The target is an ACT domain protein from Eubacteriales: MFIKQLSVFLENKRGRLVEITELIAQAGIDLRAVSLADTSDFGILRVIVDKPDEAEKVLRAAGHTVALTDVIAVGLKDDPGQFSKAIKVLAENNIQVEYMYAFTGNHQGTAYVIMKLDDLDAGIKALNQSGATILTTDDVYNM

The starting binder is a nanobody: QVQLQESGGGLVQAGGSLRLSCAASGNIDSFPLLGWYRQAPGKEREFVAAINKSGKAYYADSVKGRFTISRDNAKNTVYLQMNSLKPEDTAVYYCASLLEQYWGQGTQVTVSS

Predicted structure:
Amino acid sequence: MFIKQLSVFLENKRGRLVEITELIAQAGIDLRAVSLADTSDFGILRVIVDKPDEAEKVLRAAGHTVALTDVIAVGLKDDPGQFSKAIKVLAENNIQVEYMYAFTGNHQGTAYVIMKLDDLDAGIKALNQSGATILTTDDVYNM
Amino acid sequence: QVQLQESGGGLVQAGGSLRLSCAASGNIDSFPLLGWYRQAPGKEREFVAAINKSGKAYYADSVKGRFTISRDNAKNTVYLQMNSLKPEDTAVYYCASLLEQYWGQGTQVTVSS
Repeated sequence: MFIKQLSVFLENKRGRLVEITELIAQAGIDLRAVSLADTSDFGILRVIVDKPDEAEKVLRAAGHTVALTDVIAVGLKDDPGQFSKAIKVLAENNIQVEYMYAFTGNHQGTAYVIMKLDDLDAGIKALNQSGATILTTDDVYNM
Repeated sequence: QVQLQESGGGLVQAGGSLRLSCAASGNIDSFPLLGWYRQAPGKEREFVAAINKSGKAYYADSVKGRFTISRDNAKNTVYLQMNSLKPEDTAVYYCASLLEQYWGQGTQVTVSS
């Protein structure tokens, strides 16, 4: 199953990150990963949380422009070259990585990377054949 | 699967007007933020305009006062009215869902001097 990423439009970045993170915290929702995609005109905040549907409702009720997007979480053992191996496998299967960012917190010696791919089903298949671990929704939401 | 379909591009003289349309379809219950990007030859794709479900519009500085974005929420269609066109507006114009990052195939706008 894919993981749901929260994507939030930031028309004015001053104070918006504080407001959004405080709303999530006040709702009792844990933050797993965060990334800011910034342009000269606006930003897009990307967040993985333990309760994505609730976070979407909370942020929409506060007036934020929000969407949920399907992504995967890829576990990479703490061995040299594991990340480049995963990227090479995706490239060999003609799968584009649209963006990626790191998971936060402790993960038992494994690094986790959030990836948005142009073909998530094919990407999961290719990465599994390479020995990479794809986190389940339980793995992400119940950490 | 979301599809974005642009129309309305073409050739126009400087000072003229064009109206672009983008019909969004697929299984998204709503499109929180729809808009337009453009890419001139040899340049990076740049933001032009966006509009949210409530009708609030956002514009790049280079087009403010000349371009107007509007939206028909019942049809998930966005429109870009381009007035006072300049040769610098020549580009392929792409419709996009900004948060989901779905992209149309683009429509050519050419402004002759």

The site centers on the target's strands, which present S7, F9, I44, R46, the stretch from T65 to T69, and K116. Loops contribute E11, F42 and G63, and helices add R16 and R60. At the outset, binder residues L33, Y58 and L99 gather around target F9, while Y37, F47 and L98 meet target F42. Binder K56 forms a salt bridge with target E11.

Every structure and every shift in binding described here is computed, not measured. Residues are numbered sequentially along each chain, rather than by an antibody scheme. Each variant is built on and compared with the parent, the best design up to that point.

## Variant 1: I28G

Binder I28 lies in CDR1 and makes no steady contact with the target. With I28G, the predicted association improves. The glycine makes no steady contact either, so the interface does not explain the gain, though a more flexible backbone may help the loop settle. I28G is carried forward.

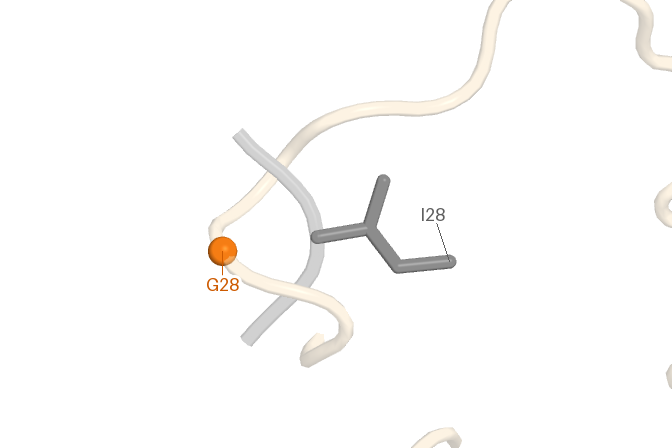
I28G, with no target residue near enough to draw; close-ups show the old side chain in gray, the new in orange and target residues in blue. In every panel, a dashed line is a polar contact in that particular model; a bond that most other predictions lack is treated as absent in the text.

## Variant 2: L33E

Binder L33, also in CDR1, rests against target F9. Introducing L33E severely impairs predicted binding. The binder no longer has a reliable modelled position, so no new contacts can be read. A carboxylate is costly to strip of water, and an aromatic face probably offers little in return. The parent keeps L33.

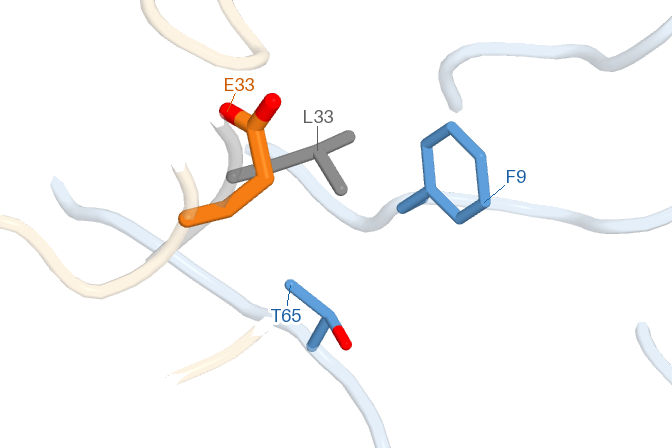
L33E with target F9 and T65.

## Variant 3: E100D

Binder E100, in CDR3, lies against target A67. The computed verdict on E100D is detrimental. Aspartate only grazes target T69. It preserves the charge but is one methylene shorter, which suggests that charge alone is insufficient and reach matters. The change is dropped.

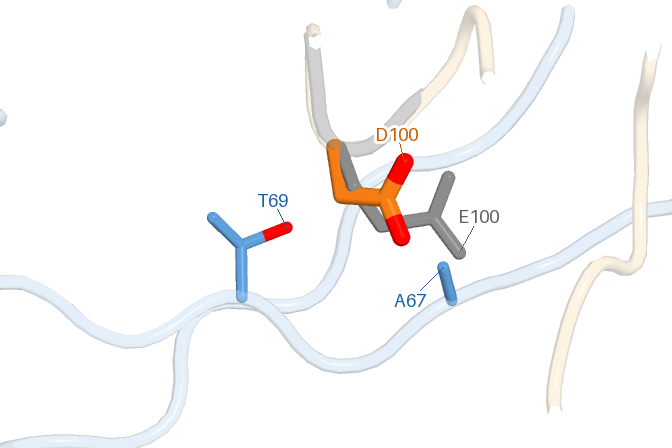
E100D with target A67 and T69.

## Variant 4: E100N

E100N replaces the same glutamate, in contact with target A67, with a neutral amide. The predicted effect is an impairment. Asparagine makes only glancing contact with target A67, L68 and T69. Like aspartate, it may be too short to settle against this strand, and E100 stays.

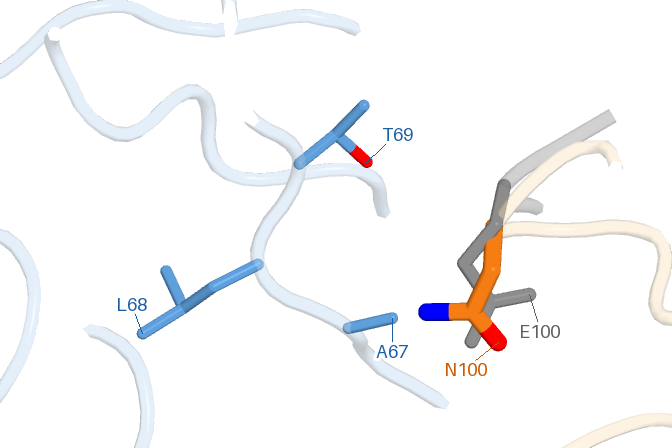
E100N with target A67, L68 and T69.

## Variant 5: L33W

L33W puts a large aromatic side chain in place of the leucine touching target F9. This variant is predicted to bind far more loosely than the parent, and its placement on the target is uncertain. Tryptophan is largely nonpolar but may be too bulky here. Together with L33E, this suggests that the position demands both suitable size and hydrophobicity. L33 is retained.

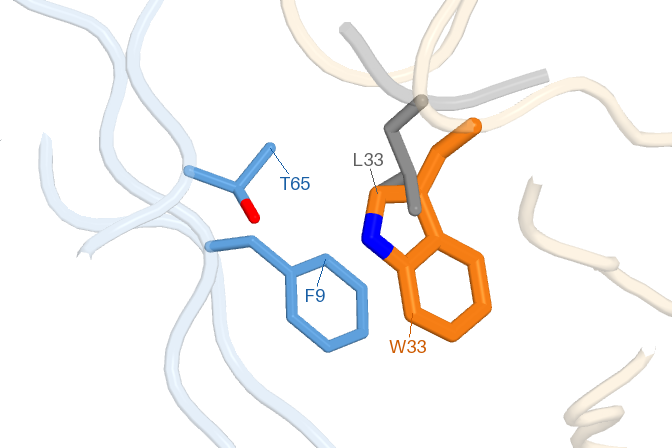
L33W with target F9 and T65.

## Variant 6: L98I

Binder L98, in CDR3, contacts target F42. With L98I, the modelled association improves. Isoleucine meets the same ring, so the contacts alone do not account for the difference. Branching nearer the backbone may improve the fit or steady the loop while preserving nonpolar character. L98I joins I28G in the parent.

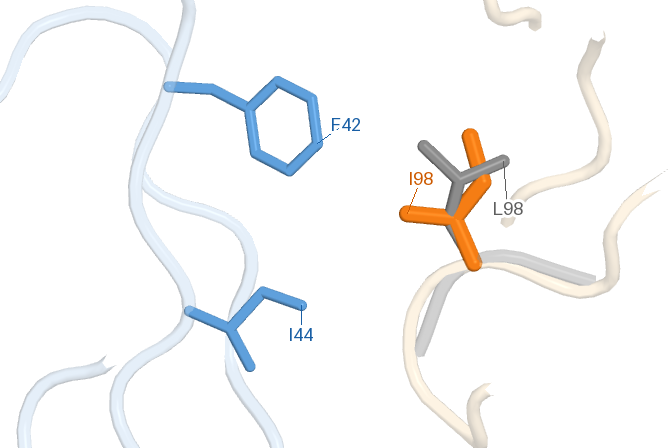
L98I with target F42 and I44.

## Variant 7: P32D and Y58F

Binder P32, in CDR1, touches target V66 and A67, while binder Y58, in CDR2, lies against target F9 and E11. Introduced together, P32D and Y58F have essentially no effect on predicted binding.

Both new residues keep those contacts, and D32 adds a salt bridge with target R60. Elsewhere, binder Y37 meets target F42, and binder E100 shifts from target A67 to a hydrogen bond with T69. The salt bridge may barely repay the cost of shedding water, or the two changes may offset each other. Neither is adopted from this variant.

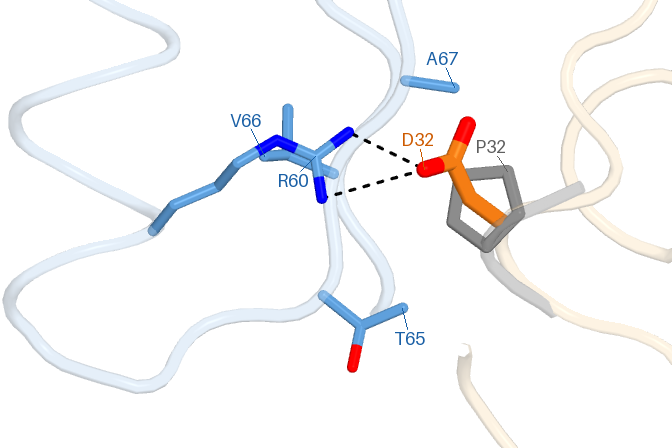
P32D with target R60, T65, V66 and A67.

## Variant 8: L33R and L99E

Binder L33 now touches target F9 and T65. Binder L99, in CDR3, nestles among target S7, F9, I44, T65, V66 and A67. The computed verdict on L33R with L99E is strongly detrimental, and no dependable binding arrangement emerges. Both changes bring charge into a largely nonpolar contact, a likely cause of the loss, although their shares cannot be separated. Both leucines stay.

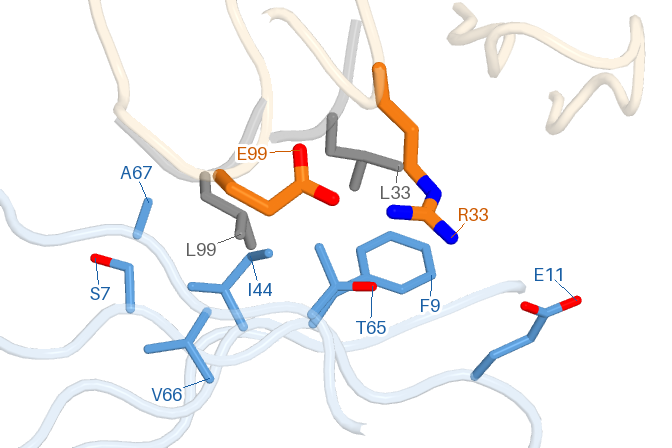
L33R and L99E with target S7, F9, E11, I44, T65, V66 and A67.

## Variant 9: I98E

Binder I98 sits against target F42. For I98E, the prediction is a large impairment, with the binder's position left unresolved. Leucine and isoleucine both give nonpolar cover to the ring, whereas glutamate would probably bury a charge without a partner. The parent keeps I98.

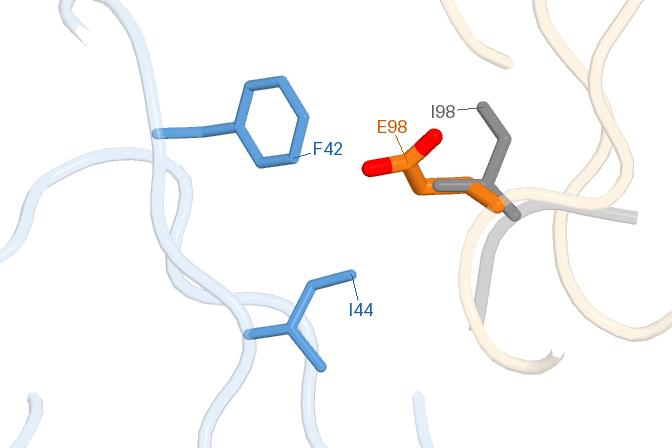
I98E with target F42 and I44.

## Variant 10: Q101K

Binder Q101, in CDR3, only brushes target I44, R46 and Y99. The Q101K variant is expected to bind about as well as the parent. Lysine lies against target Y99 but brings its positive charge close to target R46. Added contact and repulsion may cancel, or this peripheral position may contribute little. The change is not kept.

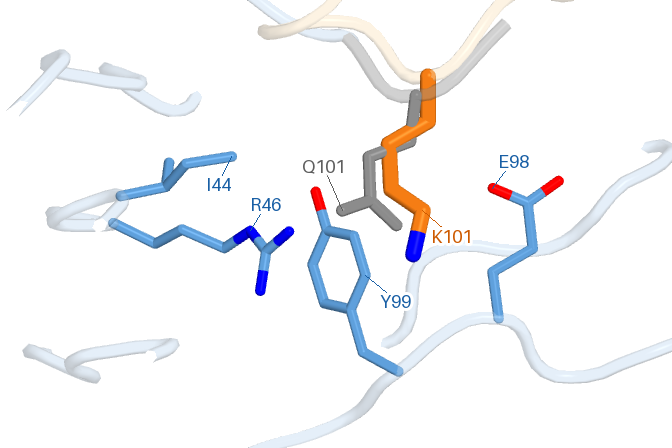
Q101K with target I44, R46, E98 and Y99.

## Variant 11: P32M and Y58F

Binder P32 contacts target V66 and A67, and binder Y58 contacts target F9 and E11. With P32M and Y58F, the predicted association improves.

M32 lies across target T65 and A67, while F58 keeps the tyrosine's partners. Binder N52 gains contact with target T65, binder K56 hydrogen-bonds to the backbone of target G63, and binder I98 reaches target F9. Meanwhile, binder L99 loses target I44 and T65, and binder E100 leaves target A67.

Variant 7 differs only at position 32, so methionine is favored over aspartate alongside F58, perhaps because a flexible nonpolar chain suits the strand surface. The separate contribution of Y58F remains unknown. Both changes are carried forward.

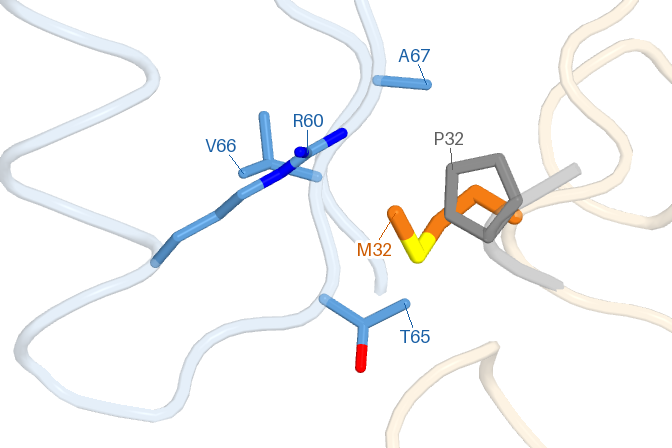
P32M with target R60, T65, V66 and A67.

## Variant 12: E100W

In the new parent, binder E100 rests against target T69 and hydrogen-bonds to it. Introducing E100W greatly impairs predicted binding. Tryptophan trades these contacts for a hydrogen bond to the backbone of target L68, and binder K56 loses its bond to target G63. Binder D29 gains a salt bridge with target R60 but also nears the like charge of target E56. The bulky ring probably shifts the binder without replacing glutamate's fit. E100 stays.

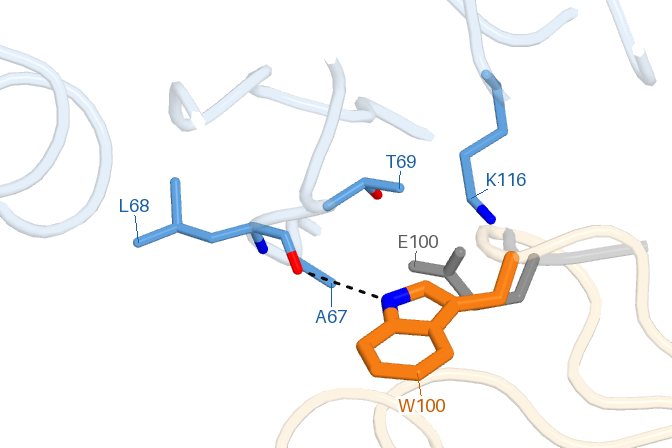
E100W with target A67, L68, T69 and K116.

## Variant 13: F58W and E100L

Binder F58 touches target F9 and E11, and binder E100 engages target T69. The computed verdict on F58W with E100L is detrimental.

W58 keeps both partners and adds a hydrogen bond to E11, but L100 only skims target A67, L68, T69 and K116. Contacts from binder M32 to target T65, K56 to G63 and I98 to F9 disappear. Losing glutamate's hydrogen bond is a plausible cause, consistent with variant 12, but F58W is not tested alone. Neither change is kept.

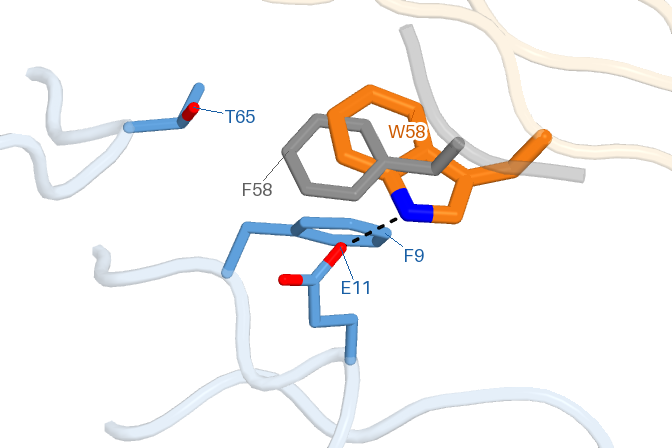
F58W with target F9, E11 and T65.

## Variant 14: E100A

E100A trims the glutamate that bonds to target T69 down to a methyl group. The predicted effect is an impairment. Alanine has no steady target contact. Binder L99 regains target I44 and T65, but links from binder K56 to target G63, I98 to F9 and Q101 to I44 are lost. Since alanine can hardly crowd the site, glutamate appears to contribute something of its own, probably reach combined with a polar tip. It is retained.

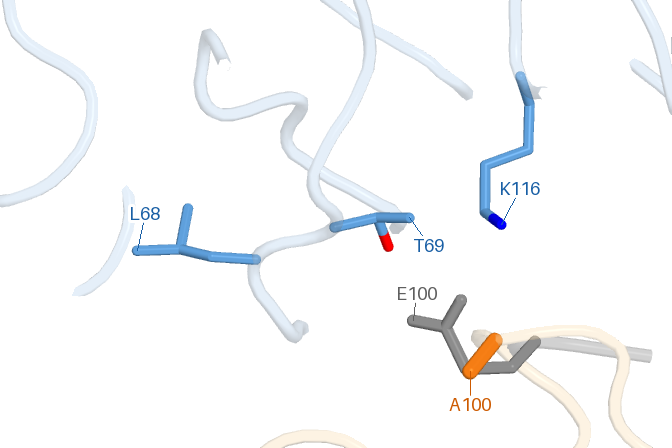
E100A with target L68, T69 and K116.

## Variant 15: Q101Y

Binder Q101 now rests against target I44. The Q101Y variant is predicted to bind much like the parent. Tyrosine lies instead against target E98 and Y99, and the backbone of binder L99 gains a hydrogen bond to target S7. Contacts from binder N52 to target T65, K56 to G63 and I98 to F9 drop away. As with lysine, gains and losses seem to balance, and the parent is unchanged.

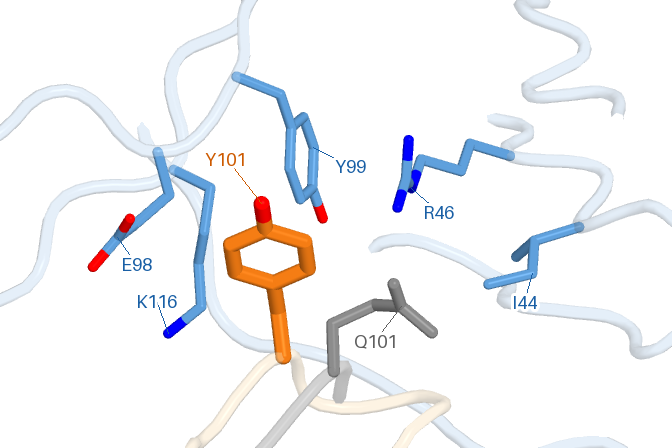
Q101Y with target I44, R46, E98, Y99 and K116.

## Variant 16: L99I and Q101D

Binder L99 contacts target S7, F9, V66 and A67, and binder Q101 contacts target I44. With L99I and Q101D, the predicted association deteriorates. I99 only grazes target S7, I44, T65 and A67, D101 has no steady partner, and binder I98 loses target F9. Isoleucine's branching may fit this spot poorly, although the aspartate could also be responsible. Both changes are dropped.

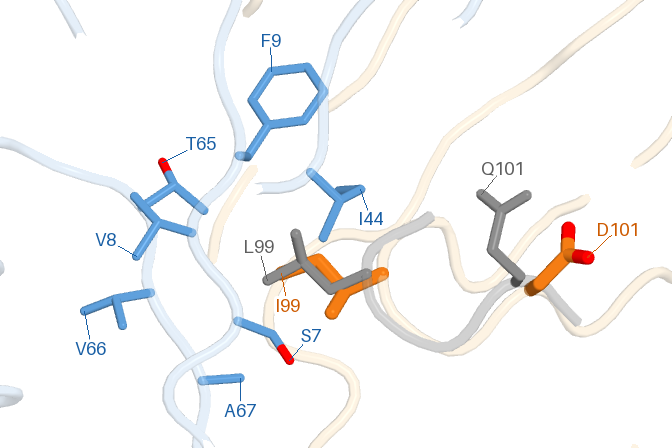
L99I and Q101D with target S7, V8, F9, I44, T65, V66 and A67.

## What this target wants

The best design overall is variant 11, carrying I28G, P32M, Y58F and L98I. It is predicted to bind far better than the starting nanobody, with a confidently modelled interface.

Its sequence is: QVQLQESGGGLVQAGGSLRLSCAASGNGDSFMLLGWYRQAPGKEREFVAAINKSGKAFYADSVKGRFTISRDNAKNTVYLQMNSLKPEDTAVYYCASILEQYWGQGTQVTVSS

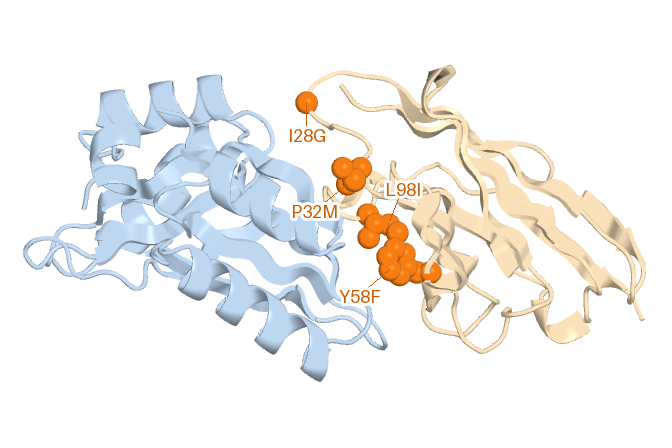
The final complex, with the target in pale blue, the binder in pale orange and side chains that differ from the start as orange spheres.

The predictions favor a close-fitting nonpolar cluster around target F9, formed by binder L33, F58, I98 and L99. Shape appears to matter: isoleucine is preferred to leucine at binder position 98, whereas the same swap at 99, made alongside Q101D, fares worse. Binder M32 extends the cluster over target T65 and A67, and binder F47 covers target F42.

Polar contacts border this core. Binder K56 pairs with target E11 and the backbone of G63 despite the nearby like charge of R16, and binder N52 hydrogen-bonds to target T65, though neither binder position was varied. Binder position 100 favors glutamate, which reaches target T69, over every replacement tried. Position 101 tolerates lysine or tyrosine without gain, and glycine at 28 helps without steady target contact.

The predictions argue against charge at binder positions 33 and 98, and probably 99, against tryptophan at 33 or 100, and against shortening the glutamate at 100.